Side-chain swaps in a minibinder against a bacterial CBS domain-containing protein

The target is a CBS domain-containing protein from bacteria.

Target sequence: MGEEVKAREFMRRDLTSVDLDTTVSHVIYLLHESGLASLPVLDEEGRVVGVISERDLIRAALPGYVDMLQSVAFLPSLNQLSRRLREIGDKPVSEFMSTEVIAARPDDNDLYLADLMIRKGLKQIPVLDDHKRLVGVVRRIDLLYRLRQ

Starting binder sequence: SEEEKLKRVLKKLLSLIEGMRKLNEESPNPELEKLIEEKRQEIVDIVNQVDPEYAEDVMIDVMFEFIVEASRIKQ

Backbone model:
């Protein structure tokens, strides 16, 4: 029963995405307005070449992880964090995105998607066609909604 | 959860380091400097026991949460 439910049957098709030159400030706006955990980053041919998340933006505004581990420097204040976000705000998303894109296909079943989300700690997965173009998104809540039936 | 336990430990270590740094700024003390370094090394030891990508993700979350929590206390 659950093995027969395919991603294309419950994926979201009202898609939000950005391109490589979308600024950090605009990505923050889109994440805020959409309530999504991440956004796919598309090339000029509509192919997904990266994913940008809230954590990626926080990482970009914080001191380097390695520098933090190697020194006793103070962490930034909230005001300093805000200033750092503004400083990178005009930079393109491509400087901060993850290029390892974990994705599903329309024919993947709900059990495979659940396993993938658990193993990779993902709250949403883009659904891509054979040409790596974005055709949908599956959120963890969409999956839970389907599985309770 | 294991992640929540890990975050709690790391936040506690960061809090201890921050507190000792403030005391050391008021009255420089070699013993405080040694304790700060020991607690920093505890963080390193903990994060080296888990997958590097997972460790970085957890530390990013911990640092952000600590900055926000510290801001509320000082305000």
């Amino acid at each position: 029963m659950g093995e027969e439910v395919k991603a294309r049957e419950f994926m979201r098709r009202d898609l939000t995405s950005v391109d490589l030159d979308t600024t950090v400030s605009h990505v923050i706006y889109l994440l805020h307005e959409s309530g999504l955990a991440s956004l796919p980053v598309l090339d000029e041919e509509g192919r997904v070449v990266g994913v940008i998340s809230e954590r990626d933006l926080i990482r970009a505004a914080l001191p380097g992880y390695v520098d933090m581990l190697q020194s006793v420097a103070f962490l930034p204040s909230l005001n300093q964090l805000s200033r750092r976000l503004r400083e990178i705000g005009d930079k393109p998303v491509s400087e901060f995105m993850s290029t390892e894109v974990i994705a599903a296909r329309p024919d993947d079943n709900d059990l495979y998607l659940a396993d993938l989300m658990i193993r990779k700690g993902l709250k949403q997965i883009p659904v891509l066609d054979d040409h790596k173009r974005l055709v949908g998104v599956v959120r963890r809540i969409d999956l839970l909604y389907r599985l309770r039936q | 959860s294991e992640e929540e336990k890990l975050k709690r430990v790391l936040k506690k270590l960061l809090s201890l380091i921050e507190g000792m740094r403030k005391l050391n700024e008021e009255s420089p003390n070699p013993e405080l400097e040694k304790l700060i370094e020991e607690k920093r090394q505890e963080i390193v030891d903990i994060v080296n026991q888990v997958d590097p990508e997972y460790a970085e993700d957890v530390m990013i979350d911990v640092m952000f949460e600590f900055i926000v929590e510290a801001s509320r206390i000082k305000q």

All structures and binding effects here are computed rather than measured, and they may be mistaken.

1. With M63D installed, the binder is predicted to be far inferior to the reference, meaning the best design so far, here the starting one. Met63, on binder helix 3, lies against target Leu62, Met68 and Leu75. With aspartate, the model cannot place the binder reliably, probably because a charge is costly to bury among such greasy side chains. The swap is dropped.

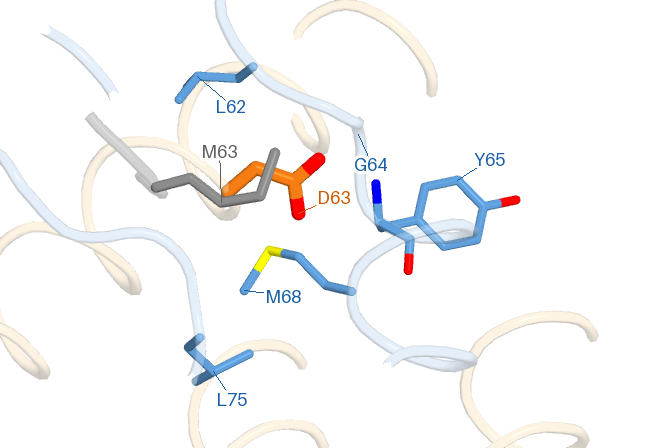
M63D near target Leu62, Tyr65, Met68 and Leu75, with the old side chain in gray, the new one in orange and target residues in blue. Dashes in these pictures mark polar contacts in a single prediction; the text counts only contacts that most of the models share.

2. R21K leaves predicted affinity about level. Arg21, on binder helix 1, hydrogen-bonds to the backbone of target Ala73 and rests against Ala73 and Phe74. Lysine bonds to the backbone of target Val72 instead and still touches Phe74, so either long, basic side chain seems to serve. The reference keeps arginine.

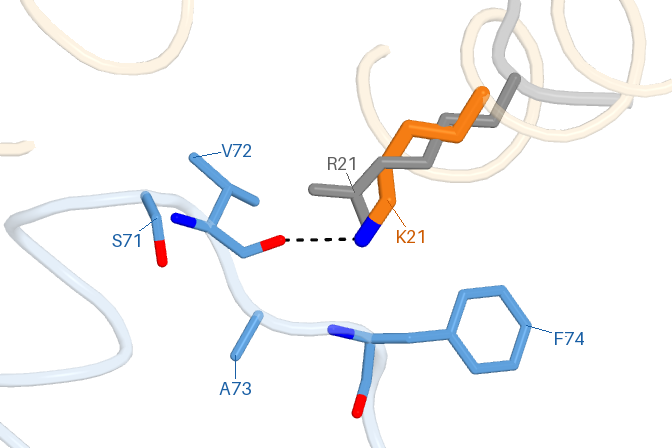
R21K beside target Val72, Ala73 and Phe74.

3. Introduced into the reference, I67N produces a loss in predicted binding. Ile67, on binder helix 3, nestles against the target stretch of Leu75, Pro76, Ser77 and Leu78. Asparagine leaves the binding mode uncertain, plausibly because a polar amide suits this mostly nonpolar surface poorly. Ile67 stays.

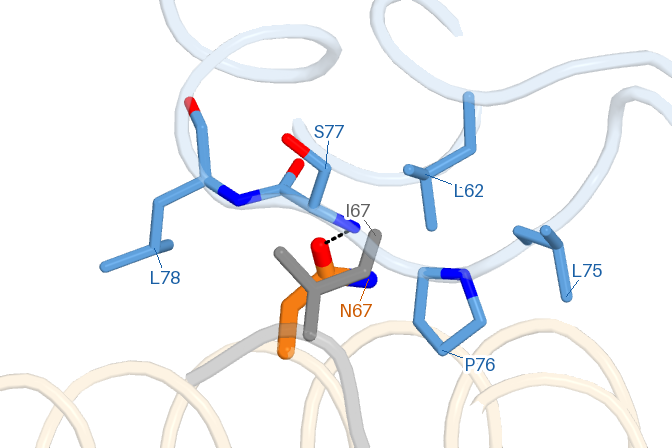
I67N with target Leu75, Pro76, Ser77 and Leu78.

4. If I60W is engineered into this binder, the target is expected to find it a far looser partner. Ile60, on binder helix 3, fits against Arg55, Ile58 and Arg59 of a target helix. The tryptophan variant has no dependable modelled arrangement, which suggests that the site cannot hold so large a ring. The swap is discarded.

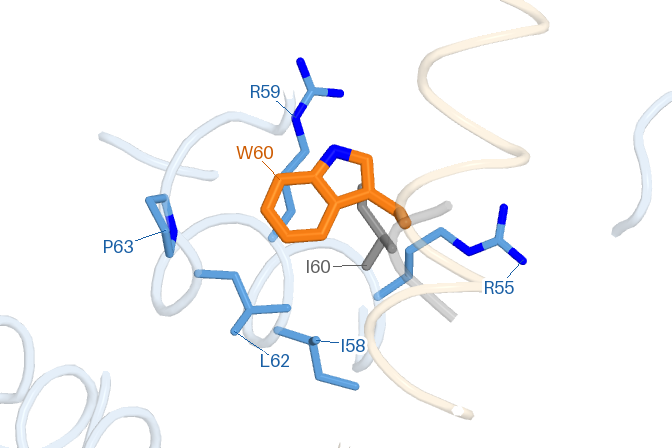
I60W among target Arg55, Ile58, Arg59 and Leu62.

5. With F64V in place, the binder is modelled as an inferior one. The ring of Phe64, on binder helix 3, meets target Ile58 and Leu81, whereas the valine variant cannot be positioned with confidence. Valine is also hydrophobic, so the likely problem is its shorter reach. Phe64 remains.

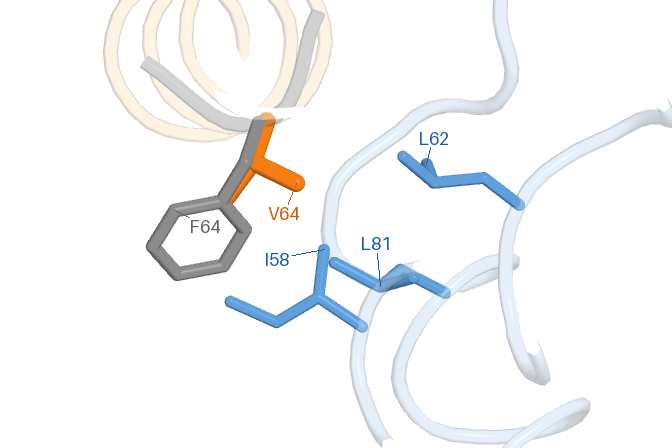
F64V, laid onto the earlier design's pose, with target Ile58, Leu62 and Leu81.

6. After E25R, computed affinity is essentially maintained. Neither glutamate nor arginine at this position on binder helix 1 keeps a lasting contact with the target, which probably explains why even a charge reversal matters so little. The reference is unchanged.

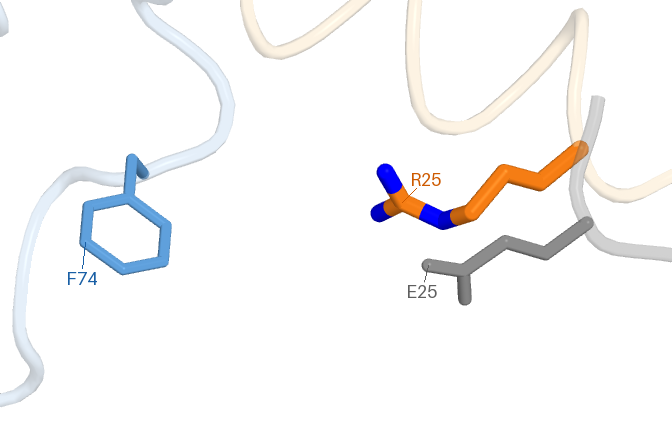
E25R shown with target Phe74.

7. E56S produces no appreciable net change in predicted binding. Glu56, on binder helix 3, forms a salt bridge with target Arg59 and leans on target Tyr65. Serine keeps only the tyrosine contact, while binder Ile43 picks up target Leu69 and binder Ile60 picks up target Leu62. The salt bridge appears dispensable, or else the new packing offsets its loss. Glu56 is retained.

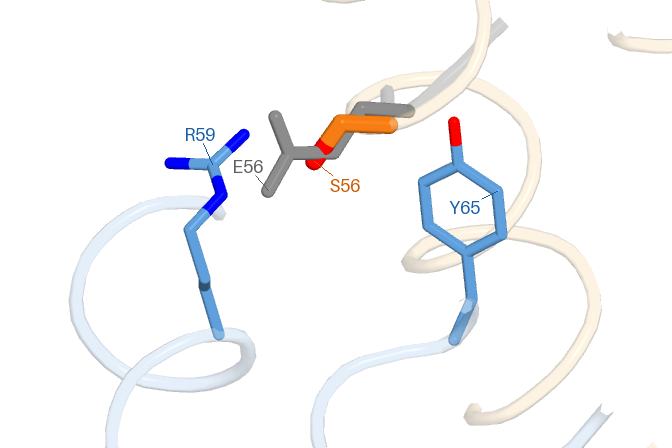
E56S next to target Arg59 and Tyr65.

8. If I60T is built in, the target is predicted to find the binder a tighter partner. Threonine preserves isoleucine's contacts with target Arg55, Ile58 and Arg59 and adds a hydrogen bond to Arg59. Elsewhere, binder Asp57 gains a salt bridge with target Arg55, and binder Leu14 and Ile43 meet target Met68 and Leu69, respectively. A compact, branched side chain with a hydroxyl seems well matched to a site that is partly greasy and partly charged. This design becomes the reference.

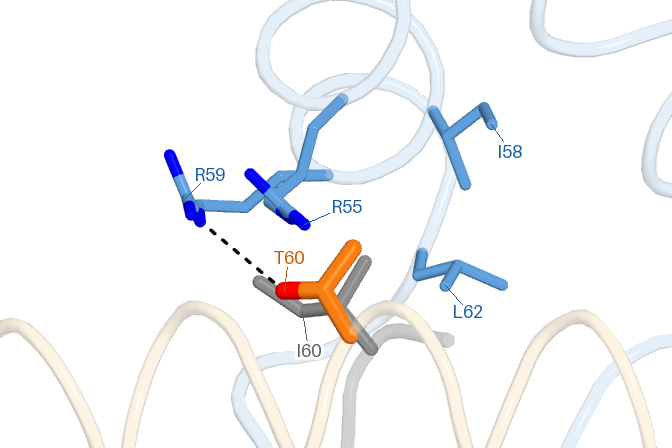
I60T among target Arg55, Ile58, Arg59 and Leu62.

9. With M59W installed, the binder is expected to be inferior to the new reference. Met59, on binder helix 3, touches target Tyr65, and tryptophan extends to target Met68 and Leu69 as well. Although some contacts form elsewhere, binder Leu14 loses target Met68 and Leu75, and binder Arg21 loses its packing against target Phe74. The bulky ring may gain local contact at the expense of helix 1. Met59 stays.

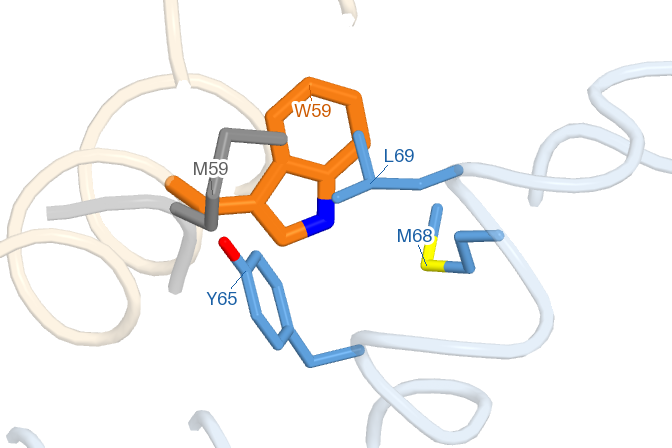
M59W with target Tyr65, Met68 and Leu69.

10. After V68D, predicted affinity is much worsened. Val68, on binder helix 3, only grazes target Leu78, and aspartate holds no stable contact. Packing shifts elsewhere, with binder Leu14 leaving target Leu75 and binder Arg21 slipping off target Phe74. So faint an original contact hardly explains the size of the loss; perhaps aspartate, a poor helix former, unsettles the binder itself. The swap is dropped.

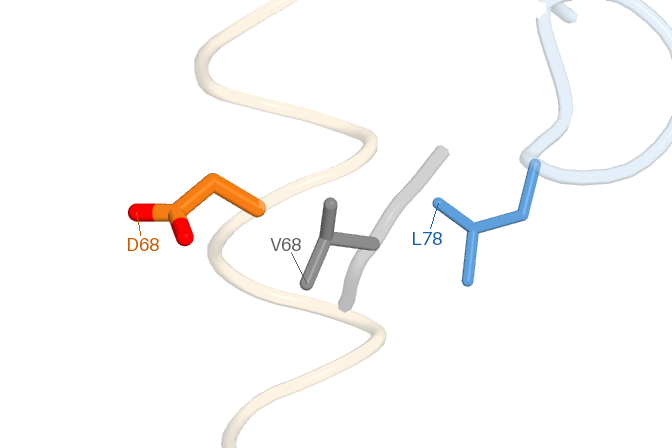
V68D near target Leu78.

11. Introduced into the reference, I67L produces a loss in computed binding. Leucine touches target Pro76 and Leu78, just as isoleucine does in this reference. However, binder Thr60 loses its hydrogen bond to target Arg59, and binder Leu14 parts from target Met68. Taken with I67N, this suggests that the position depends on isoleucine's shape as well as its greasiness. Ile67 is kept.

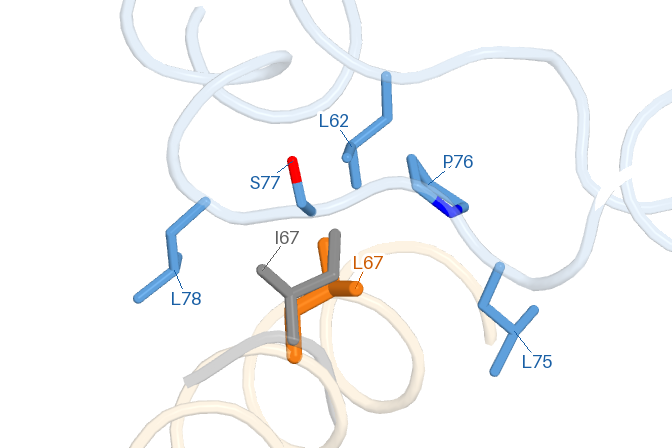
I67L with target Leu75, Pro76, Ser77 and Leu78.

12. If T60S is made, the target is expected to find the binder a much looser partner. Binder Thr60 sits against target Arg55, Ile58 and Arg59 and hydrogen-bonds to the last, but with serine no trustworthy complex emerges. Serine keeps the hydroxyl and lacks only a methyl group. Since isoleucine is tolerated and tryptophan is not, the site seems to need a snug, branched filling. Thr60 remains.

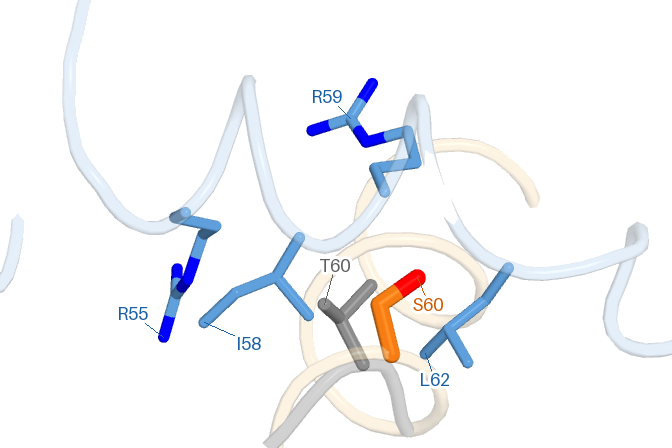
T60S among target Arg55, Ile58, Arg59 and Leu62.

13. With E56Y installed, the binder is predicted to be inferior. Tyrosine lies against target Arg59 and Tyr65 but gives up glutamate's salt bridge to Arg59. Binder Asp57 also loses its bridge to target Arg55, and binder Val47 replaces Arg40 and Ile43 against target Leu69. Serine earlier shed the position 56 bridge without evident cost, so the ring's bulk is the likelier cause. The swap is set aside.

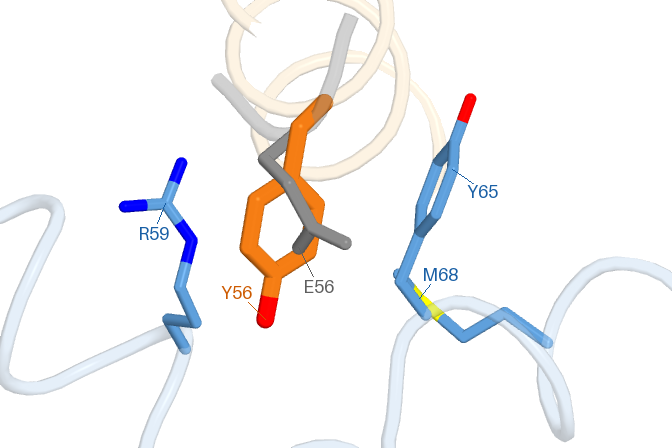
E56Y beside target Arg59, Tyr65 and Met68.

14. After R40K, predicted affinity is improved. In the current reference, Arg40 on binder helix 2 simply rests on target Leu69. Lysine keeps that contact, hydrogen-bonds to the Leu69 backbone and reaches target Phe74. Binder Leu14 and Ile17 also gather at Phe74, though Leu14 leaves target Met68 and binder Glu56 loses its salt bridge. The slimmer side chain may let the target loop settle more closely. R40K joins I60T in the reference.

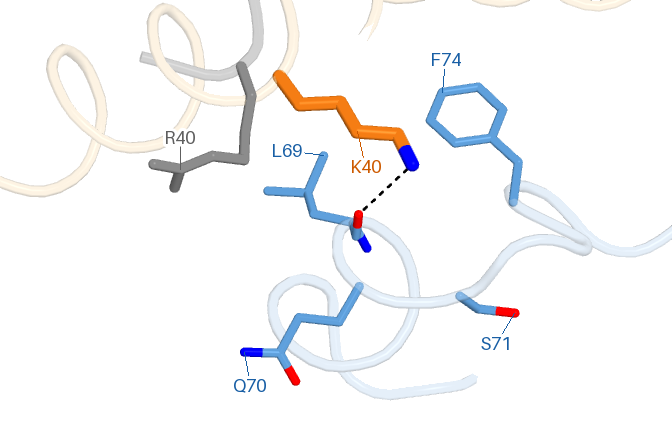
R40K with target Leu69, Gln70, Ser71 and Phe74.

15. Introduced into that reference, F66T produces a gain in predicted binding. Phenylalanine and threonine at this position on binder helix 3 both touch target Leu75. Binder Arg21 gains contact with target Ala73, while binder Lys7 comes near the like charge of target Arg55. These contacts do not clearly explain the gain, though a smaller residue may leave the target loop more room. F66T is carried forward.

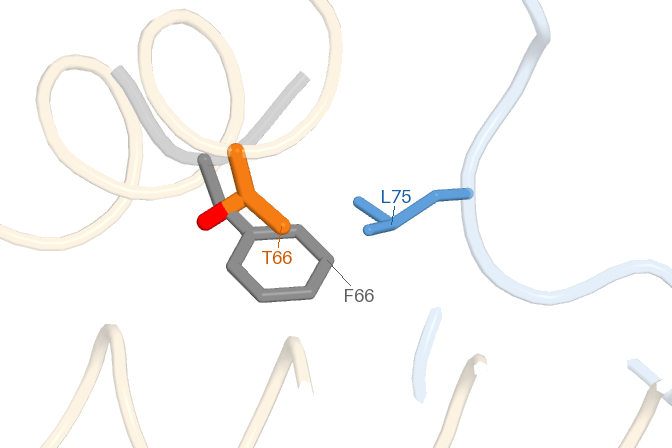
F66T next to target Leu75.

16. If R21S is engineered in, the target is predicted to find the binder a looser partner. Binder Arg21 now hydrogen-bonds to the backbone of target Val72 and Ala73 and lies along Ala73 and Phe74. Serine sustains none of this. Because lysine served about as well as arginine earlier, the need appears to be a hydrogen-bond donor with a long reach. Arg21 stays.

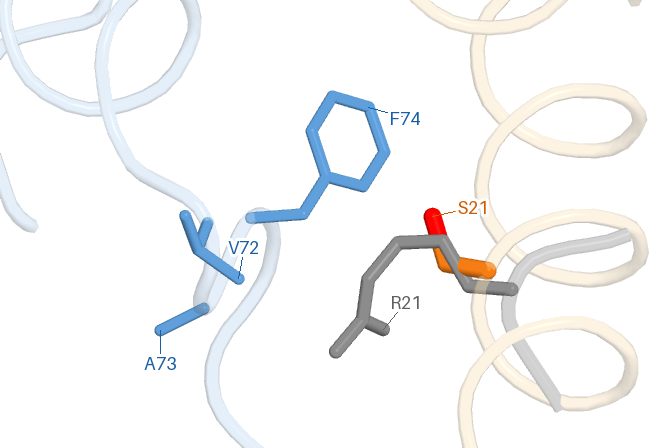
R21S beside target Val72, Ala73 and Phe74.

17. With E18Q in place, the binder is modelled as inferior. Glu18, on binder helix 1, merely brushes target Phe74 and Leu75. Glutamine sits more firmly against Phe74, and binder Lys7 is no longer close to target Arg55. Both changes look benign, so the contacts leave this result unexplained. Glu18 is retained.

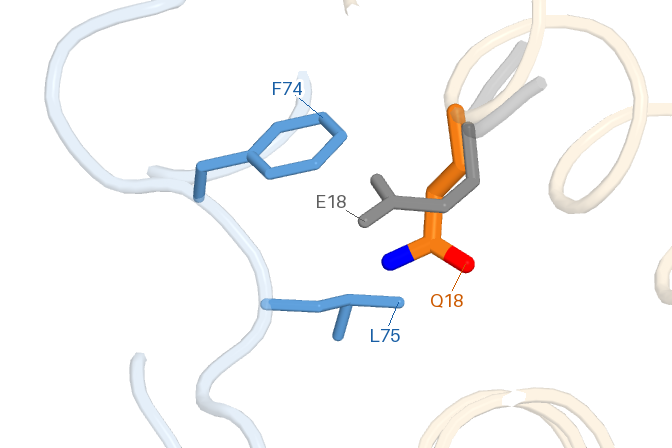
E18Q near target Phe74 and Leu75.

18. After A55W, computed affinity is worsened. Ala55, on binder helix 3, has only a glancing contact with target Tyr65. Tryptophan makes a fuller one, but binder Arg21 loses its hydrogen bond to target Val72 and its packing against Phe74. The added bulk may shift the binder enough to weaken its hold on that loop. The swap is discarded.

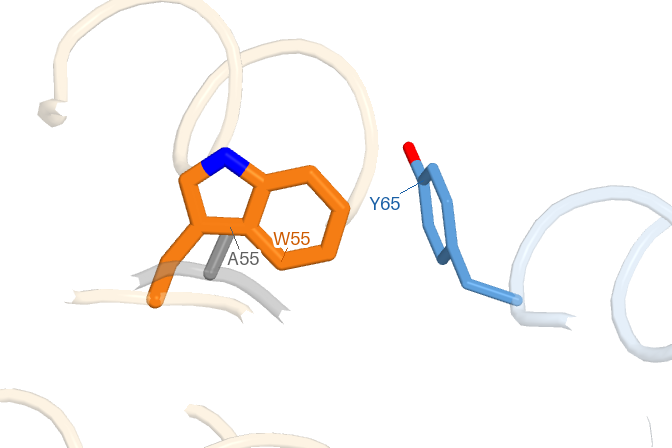
A55W beside target Tyr65.

19. Introduced into the reference, A55E produces a loss in predicted binding. Glutamate turns alanine's light touch into a hydrogen bond with target Tyr65, and binder Glu53 gains a salt bridge with target Lys120. These added contacts do not account for a loss. With tryptophan also faring worse, the position may simply prefer a small residue. Ala55 stays.

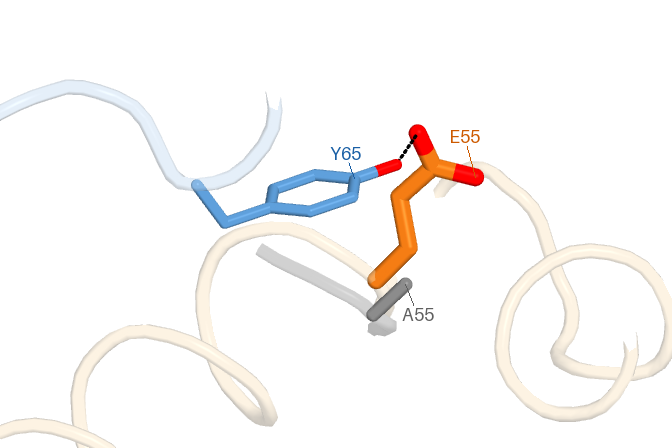
A55E beside target Tyr65.

The best design overall is the reference from step 15, which carries R40K+I60T+F66T and is predicted to bind far better than the starting design, with a confidently modelled interface.

Final binder sequence: SEEEKLKRVLKKLLSLIEGMRKLNEESPNPELEKLIEEKKQEIVDIVNQVDPEYAEDVMTDVMFETIVEASRIKQ

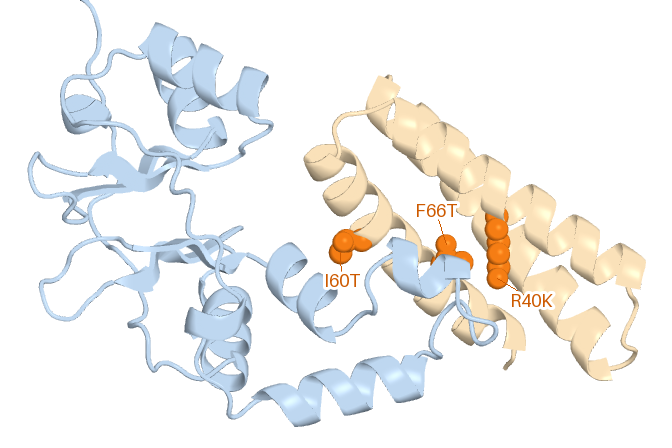
The whole final complex, with the target in pale blue, the binder in pale orange and the side chains that differ from the start as orange spheres.

The predictions favor a hydrophobic face on binder helix 3: Met63 against the target patch around Leu62, Met68 and Leu75, the large ring of Phe64 against target Ile58 and Leu81, and Ile67 against target Leu75, Pro76 and Leu78. Beside this face, they favor small, branched threonines. Binder Thr66 meets target Leu75, and binder Thr60 both fills its site and hydrogen-bonds to target Arg59. Binder Asp57 and Asp61 complement the charges of target Arg55 and Arg59, although neither is tested by a swap.

For the target stretch from Leu69 to Phe74, the predictions favor long, basic side chains that can bond to backbone while lying against Phe74: arginine or lysine at binder position 21, and lysine at 40.

On the binder, they disfavor aspartate at 63 or 68, asparagine or even leucine at 67, and shrinking to serine at 21 or 60 or to valine at 64. They also disfavor bulky rings at 55, 56, 59 and 60, glutamate at 55 and glutamine at 18. Throughout, an added contact is no assurance of better predicted binding, and the fit of the whole interface appears to matter more.